Fitting a two-helix minibinder to a LysR regulator

How do you cover a greasy surface without stranding the polar groups scattered across it? That is the problem at this largely helical site on a LysR family transcriptional regulator from Micromonospora. Leucine, valine and methionine side chains favor burial, while neighboring hydroxyls and charges need partners if they lose their water.

Target sequence: MRLGLPPDGIDRHDESHYSDDCLVMTSQAEPVDIRGYQVNERELQAFVAVAEHGRMDMAARALGYSQPAVSYQIKCLEMTLGTKLFVRTSAGVTLTRSGALMLPSVQAVLTLMRGIKATTADLALAG

Starting binder, 86 residues: SSRARKIERIQRKGLNIMQKFALALMQGVLKEKAEPDEEAEGGSGDGDDEEERELNLIAKVLESNAKQLERMERIDDEFKREVRSL

Backbone model:
Amino acid sequence: MRLGLPPDGIDRHDESHYSDDCLVMTSQAEPVDIRGYQVNERELQAFVAVAEHGRMDMAARALGYSQPAVSYQIKCLEMTLGTKLFVRTSAGVTLTRSGALMLPSVQAVLTLMRGIKATTADLALAG
Amino acid sequence: SSRARKIERIQRKGLNIMQKFALALMQGVLKEKAEPDEEAEGGSGDGDDEEERELNLIAKVLESNAKQLERMERIDDEFKREVRSL
Repeated sequence: MRLGLPPDGIDRHDESHYSDDCLVMTSQAEPVDIRGYQVNERELQAFVAVAEHGRMDMAARALGYSQPAVSYQIKCLEMTLGTKLFVRTSAGVTLTRSGALMLPSVQAVLTLMRGIKATTADLALAG
Repeated sequence: SSRARKIERIQRKGLNIMQKFALALMQGVLKEKAEPDEEAEGGSGDGDDEEERELNLIAKVLESNAKQLERMERIDDEFKREVRSL
């Protein structure tokens, strides 16, 4: 049993607890993958959706999440990176320079992740 | 201990690797943006030179990201090979 995992971040109940999908009981997995040395897929999806729609509420609608959940996912991603990815405008949000430079690569990573899921789902059905 | 559990473990491993690549790509953008040392060698201070330095930074970021995506494609090929061995 690998119990060196930190136990933080799972005792809260507010809507910033976006991580119902991330709070799987992880006795064998590292809880936050070494305290933000990993970004999760929902954070990446939130980043791309907000960049494409220019508004948190439209991104949330496109993703099927609440706006507070999308906003929280963006904030967590920005905290992990130590930089802002969006700036506020009168009409919503726009990418910072850093956000604009990252966007194509994040889109490619999400495409590869979708491919992994599709391939393994096909194998599970074939088995 | 069914084959389905083994497939799920392999899927999660692949997804975890891709999430780590995403973080590395984003952090790499921040490193390239913060280190403008190459402009000092080519530098005159004209506005045209500043625009060229900006384009060079963008090109370096895109090239670094392309190299990381090639690494991810090689890892994805190994993942598919491992899955086929099930």

All structures and outcomes here are computed predictions that no experiment has checked. Each trial makes replacements in the parent sequence, meaning the best binder so far.

1. Problem: The claim is that Q11L with M18V binds better than the parent sequence. Agree or disagree? Solution: Disagree; predicted binding is far worse. In the parent's first helix, Gln11 hydrogen-bonds to target Thr120, and Met18 rests against target Leu112, Met113 and Ile116. Leucine cannot make that bond and valine has less reach, but the variant has no reliable modelled pose, so the cause stays open.

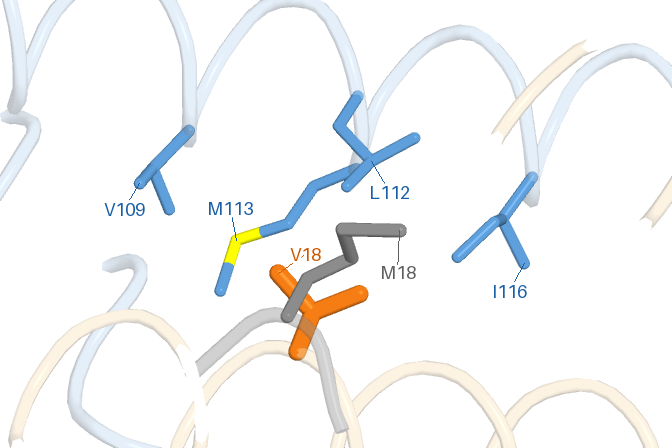
M18V near target Leu112, Met113 and Ile116, with the old side chain gray, the new one orange and target residues blue. Each close-up shows one of several predicted models, with close polar atoms joined by dashes; the text counts only contacts that most of the models share.

2. Problem: Is I7S predicted to improve on the parent sequence? Solution: No, it is roughly equal and is not kept. Binder Ile7 lies against target Thr120 and Leu123. Serine still touches Leu123, adds Ala124 and hydrogen-bonds to the Thr120 backbone, perhaps offsetting the lost hydrocarbon.

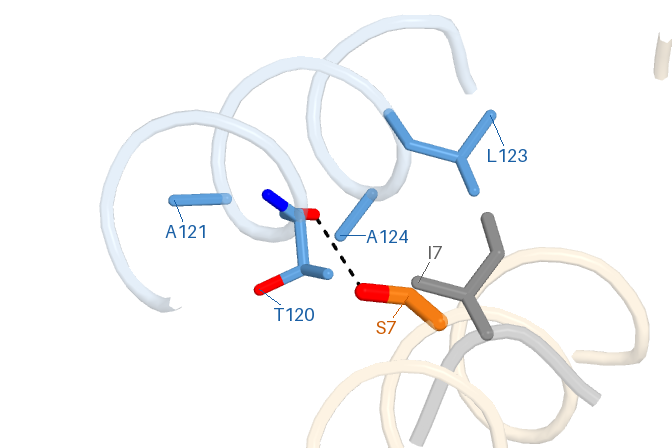
I7S beside target Thr120, Leu123 and Ala124.

3. Problem: Consider Q11S, Q19I and E39M. Do they raise, lower or preserve binding? Solution: They preserve predicted binding, and the parent stays. Binder Ser11 touches target Thr120 without hydrogen-bonding, while Ile19 trades a bond to the target's Glu41 backbone for packing against that residue. Binder loop position 39 makes no lasting contact either way. Both hydrogen bonds seem dispensable in this combination.

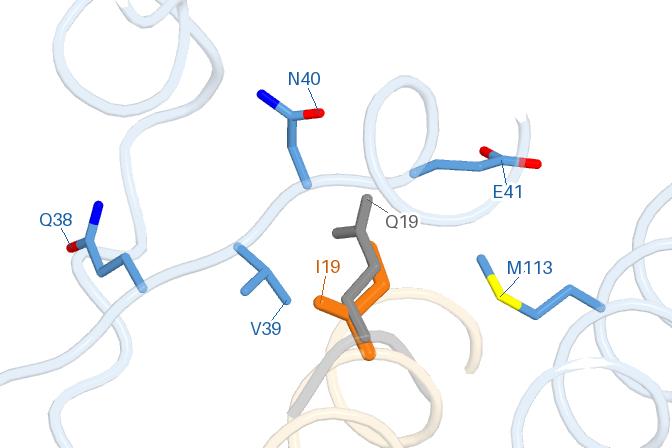
Q19I among target Val39, Asn40, Glu41 and Met113.

4. Problem: Do I7M, E54Q and N65S weaken or strengthen the association? Solution: They are predicted to weaken it and are dropped. In the parent's second helix, Glu54 forms a salt bridge with target Arg97, and Asn65 hydrogen-bonds to target Ser105; Ile7 packs from the first helix. Neutral glutamine cannot keep the charge pair, a plausible cost, but without a trustworthy pose the replacements cannot be told apart.

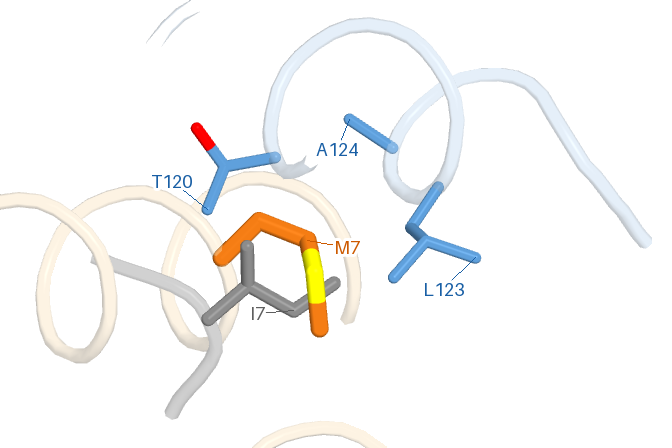
I7M near target Thr120, Leu123 and Ala124.

5. Problem: The claim is that A24Q, L25I and Q27K make a better binder. Agree or disagree? Solution: Agree; predicted binding improves, and all three join the parent sequence. Binder position 24 still has no steady partner, Ile25 meets target Ser105 as leucine did, and Lys27 grazes target Thr80 as well as Leu81. Binder Met26 gains target Phe47, but these small shifts do not clearly explain the gain.

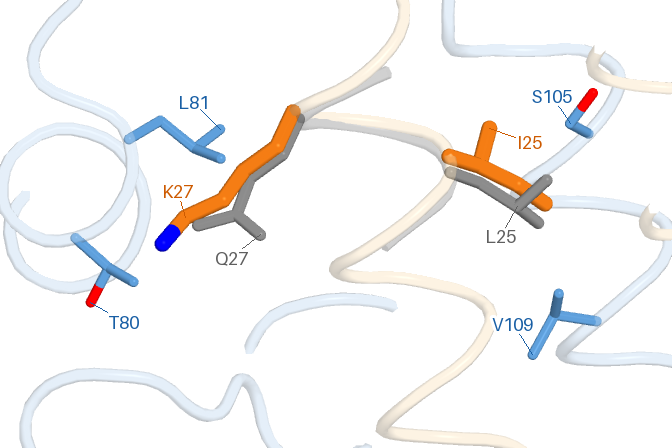
L25I and Q27K with target Thr80, Leu81, Ser105 and Val109.

6. Problem: Is G14A with N65Q predicted to be an improvement? Solution: Yes, and both are carried forward. Binder Gly14 hardly reaches target Ile116, whereas alanine packs against it and generally steadies a helix too. The longer Gln65 keeps the hydrogen bond to target Ser105 and adds one to the Leu101 backbone. Either replacement could be responsible.

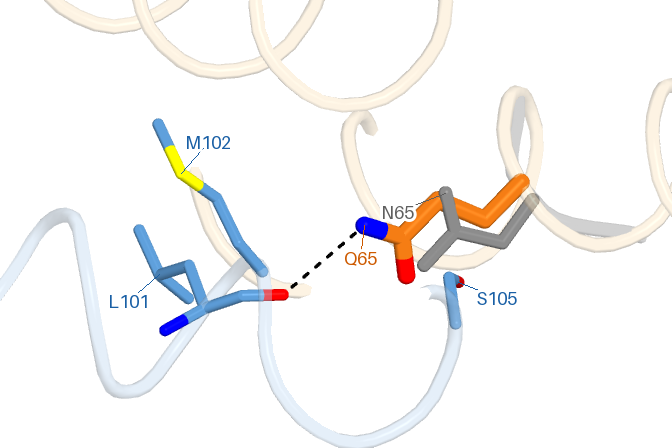
N65Q near target Leu101, Met102 and Ser105, with the old binder laid onto the new pose.

7. Problem: Consider L15W and L30Q. Do they raise, lower or preserve binding? Solution: They lower predicted binding sharply and are discarded. Binder Leu15 sits against target Met113, Ile116 and Lys117, and Leu30 against target Leu81, Thr83 and Met102. Tryptophan may crowd the first patch, and glutamine may be too polar for the second, though no dependable pose emerges to confirm either idea.

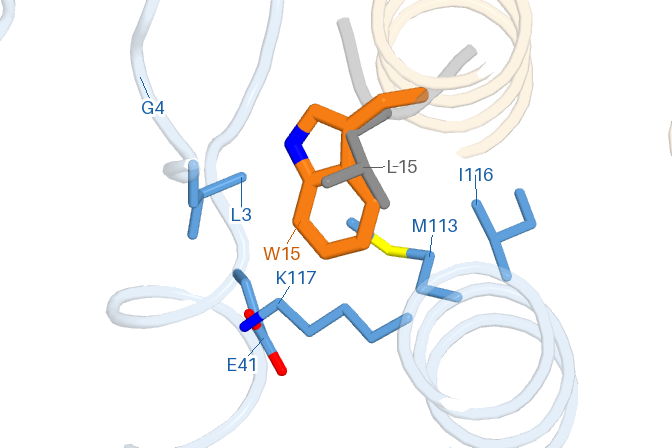
L15W near target Glu41, Met113, Ile116 and Lys117.

8. Problem: Do A14G and E54D weaken or strengthen the association? Solution: They weaken it in the model, so the parent stands. Returning to glycine gives up most of the packing on target Ile116, while the shorter Asp54 still pairs with target Arg97. The missing methyl group is a reasonable suspect, although aspartate's shorter reach and poorer helix preference could also matter.

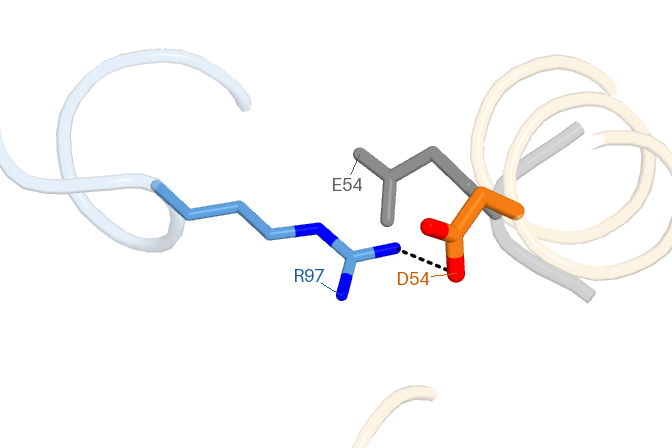
E54D beside target Arg97.

9. Problem: The claim is that M18T with Q19L binds better than the parent sequence. Agree or disagree? Solution: Agree; the pair is predicted to bind better and is adopted. Binder Thr18 touches target Leu112 and Met113, where methionine touched Met113 and Ile116. Leu19 keeps target Asn40 and Met113 but loses the bond to the Glu41 backbone. Binder Met26 also picks up target Val39 and Leu44 while leaving Phe47, so the gain may reflect a broader resettling of the helix.

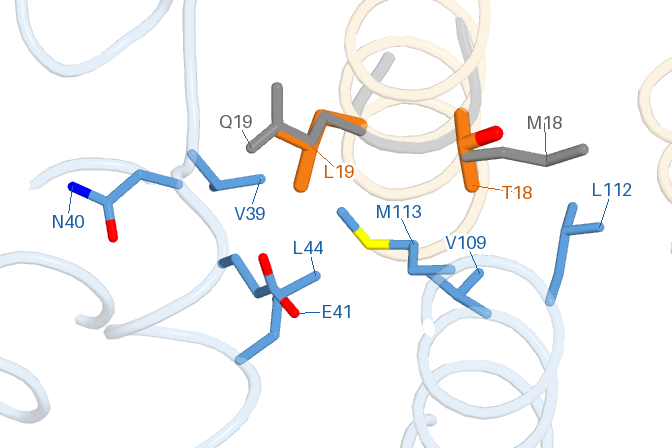
Q19L and M18T with target Asn40, Glu41, Leu112 and Met113.

10. Problem: Is R84Y predicted to improve on the parent sequence? Solution: Yes, and it is kept. Arg84, near the end of the binder's second helix, has no steady target contact. Tyrosine packs against target Leu123, and binder Val83 joins it there. The ring probably helps by covering this hydrophobic side chain at the edge of the site.

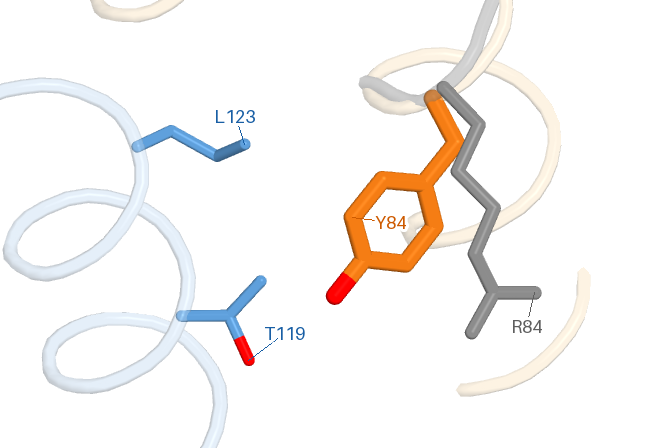
R84Y near target Thr119 and Leu123.

11. Problem: Consider T18M and F79Y. Do they raise, lower or preserve binding? Solution: They lower predicted binding greatly, and neither is kept. Binder Met18 swaps target Leu112 for Ile116. In the second helix, Phe79 packs against target Ile116, Thr119 and Thr120; tyrosine hydrogen-bonds to the Ile116 backbone and to Thr120, but no longer packs on the latter. The new bonds may not repay the cost of taking a hydroxyl out of water, though Met18 could share the blame.

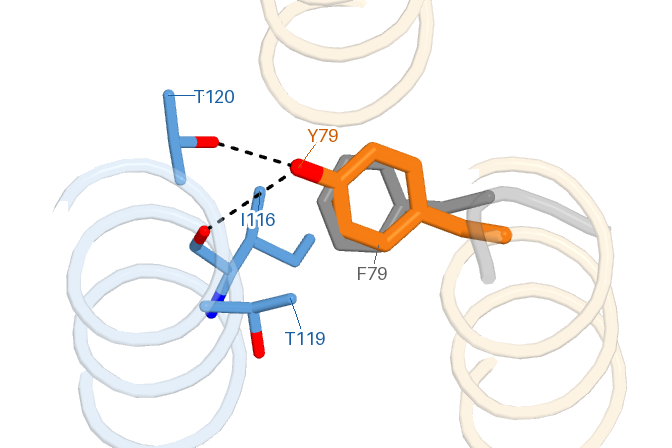
F79Y against target Ile116, Thr119 and Thr120.

12. Problem: Do V29T and E54Y weaken or strengthen the association? Solution: They weaken it severely in the prediction and are set aside. Binder Val29 packs against target Leu101 and Met102, but threonine, similar in shape and more polar, holds neither. Tyr54 loses the salt bridge to target Arg97. Both losses could contribute.

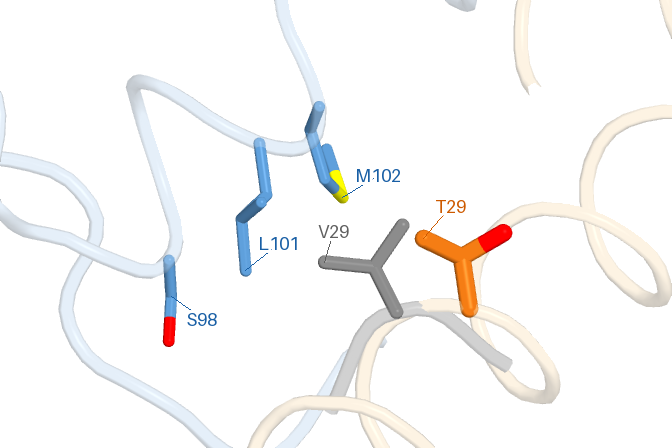
V29T near target Ser98, Leu101 and Met102.

13. Problem: The claim is that Q11T with E54Y makes a better binder. Agree or disagree? Solution: Disagree; predicted binding is far worse, and the parent remains. Binder Thr11 keeps the hydrogen bond to target Thr120 but not the packing, which Ile7 and Phe79 also lose. Tyr54 only brushes target Arg97, again without a charge to pair with it.

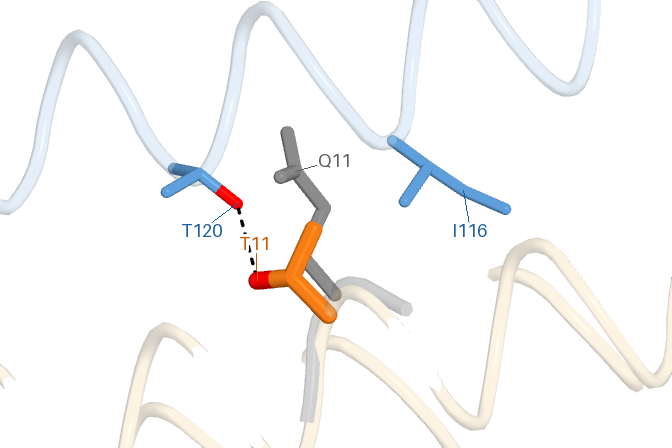
Q11T near target Ile116 and Thr120, with the old binder laid onto the new pose.

14. Problem: Are K20Q, K33T and F79Y predicted to be an improvement? Solution: No, they are a large step backward and are not adopted. Binder Gln20 just reaches target Gln38, which lysine did not hold, and Thr33 packs on target Leu101 where lysine met Arg97. Tyr79 repeats its trade of packing for hydrogen bonds. With Thr18 intact this time, suspicion of the tyrosine grows.

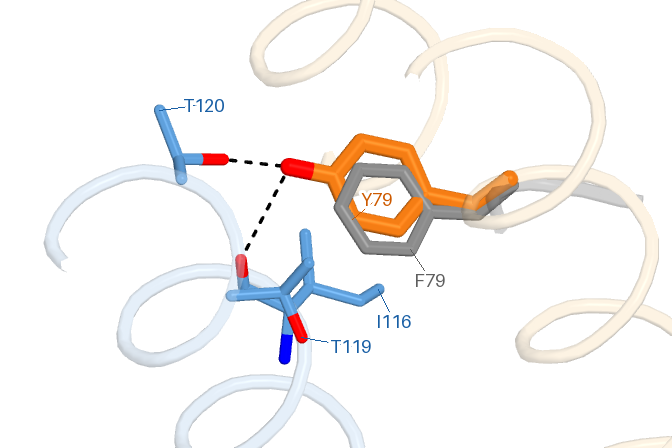
F79Y beside target Ile116, Thr119 and Thr120.

15. Problem: Consider T18M, D76F and F79Y. Do they raise, lower or preserve binding? Solution: They lower predicted binding by a wide margin, leaving the parent unchanged. Binder Met18 adds target Ile116 to its contacts, and Phe76 meets target Gly115 and Ile116 where aspartate touched Leu112. Tyr79 makes the same hydrogen bonds as before. The extra hydrophobic bulk does not rescue the T18M and F79Y pairing.

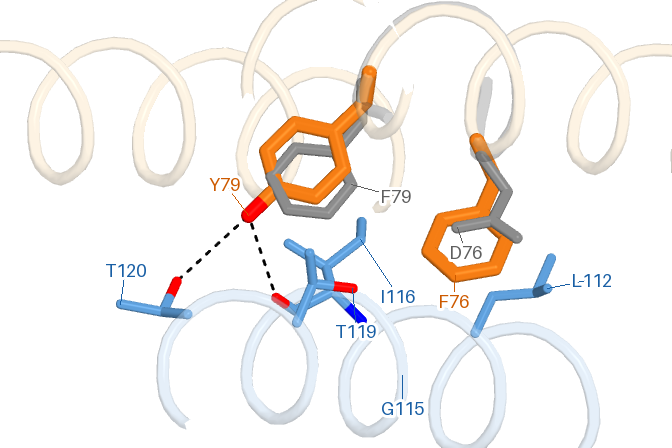
F79Y and D76F with target Leu112, Gly115, Ile116, Thr119 and Thr120, with the old binder laid onto the new pose.

16. Problem: Does E54Y alone weaken or strengthen the association? Solution: It is predicted to weaken it greatly and is rejected. Tyrosine lies against target Arg97 but forms no salt bridge, and binder Val61 loses target Leu101. The charge pair therefore looks important. This replacement could account for trials 12 and 13 by itself, leaving V29T and Q11T unjudged.

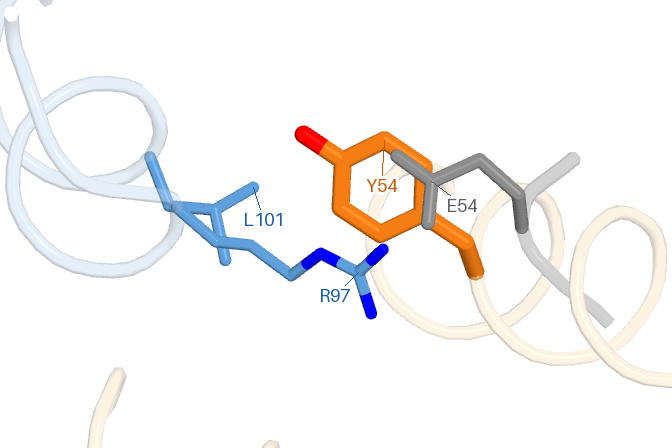
E54Y near target Arg97 and Leu101.

17. Problem: The claim is that E35K with D37E binds better than the parent sequence. Agree or disagree? Solution: Disagree; predicted binding is about equal, and the pair is not kept. Both positions lie in the binder's loop without lasting target contacts before or after, which probably explains why even a charge reversal matters little.

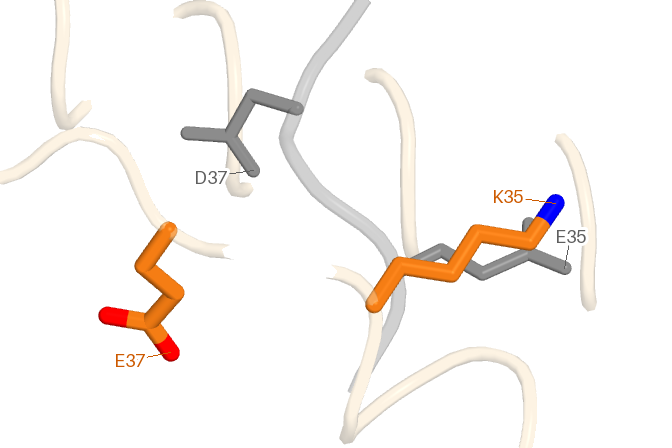
E35K and D37E, with no target residue close enough to be drawn.

The best design comes from trial 10 and carries G14A, M18T, Q19L, A24Q, L25I, Q27K, N65Q and R84Y. Its interface is modelled with confidence, and it is predicted to bind far better than the start.

Final binder: SSRARKIERIQRKALNITLKFALQIMKGVLKEKAEPDEEAEGGSGDGDDEEERELNLIAKVLESQAKQLERMERIDDEFKREVYSL

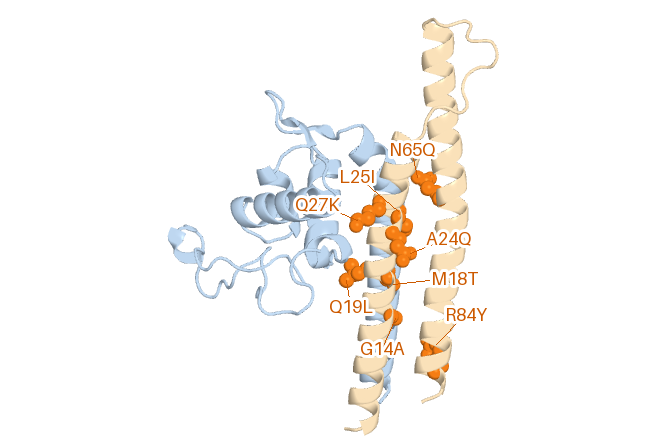
The whole final complex, with the target pale blue, the binder pale orange and side chains that differ from the start as orange spheres.

So what does this target want? The predictions favor a mostly hydrophobic face on the first helix. Binder Ala14 and Leu15 cover target Ile116, compact Thr18 and Leu19 meet Met113, and Met26, Val29 and Leu30 gather around Met102. On the second helix, they favor Phe79 against target Ile116 and Thr120, an aromatic ring at 84 beside Leu123, and an acid at 54, with glutamate the safest choice, to pair with Arg97. Binder positions 7 and 11 appear to tolerate serine, and the loop replacements tried make little difference.

The clearest thing to avoid is trading that salt bridge for tyrosine. The predictions also argue against tyrosine at 79, glycine at 14, tryptophan at 15 and glutamine at 30, although each was tried only alongside other replacements.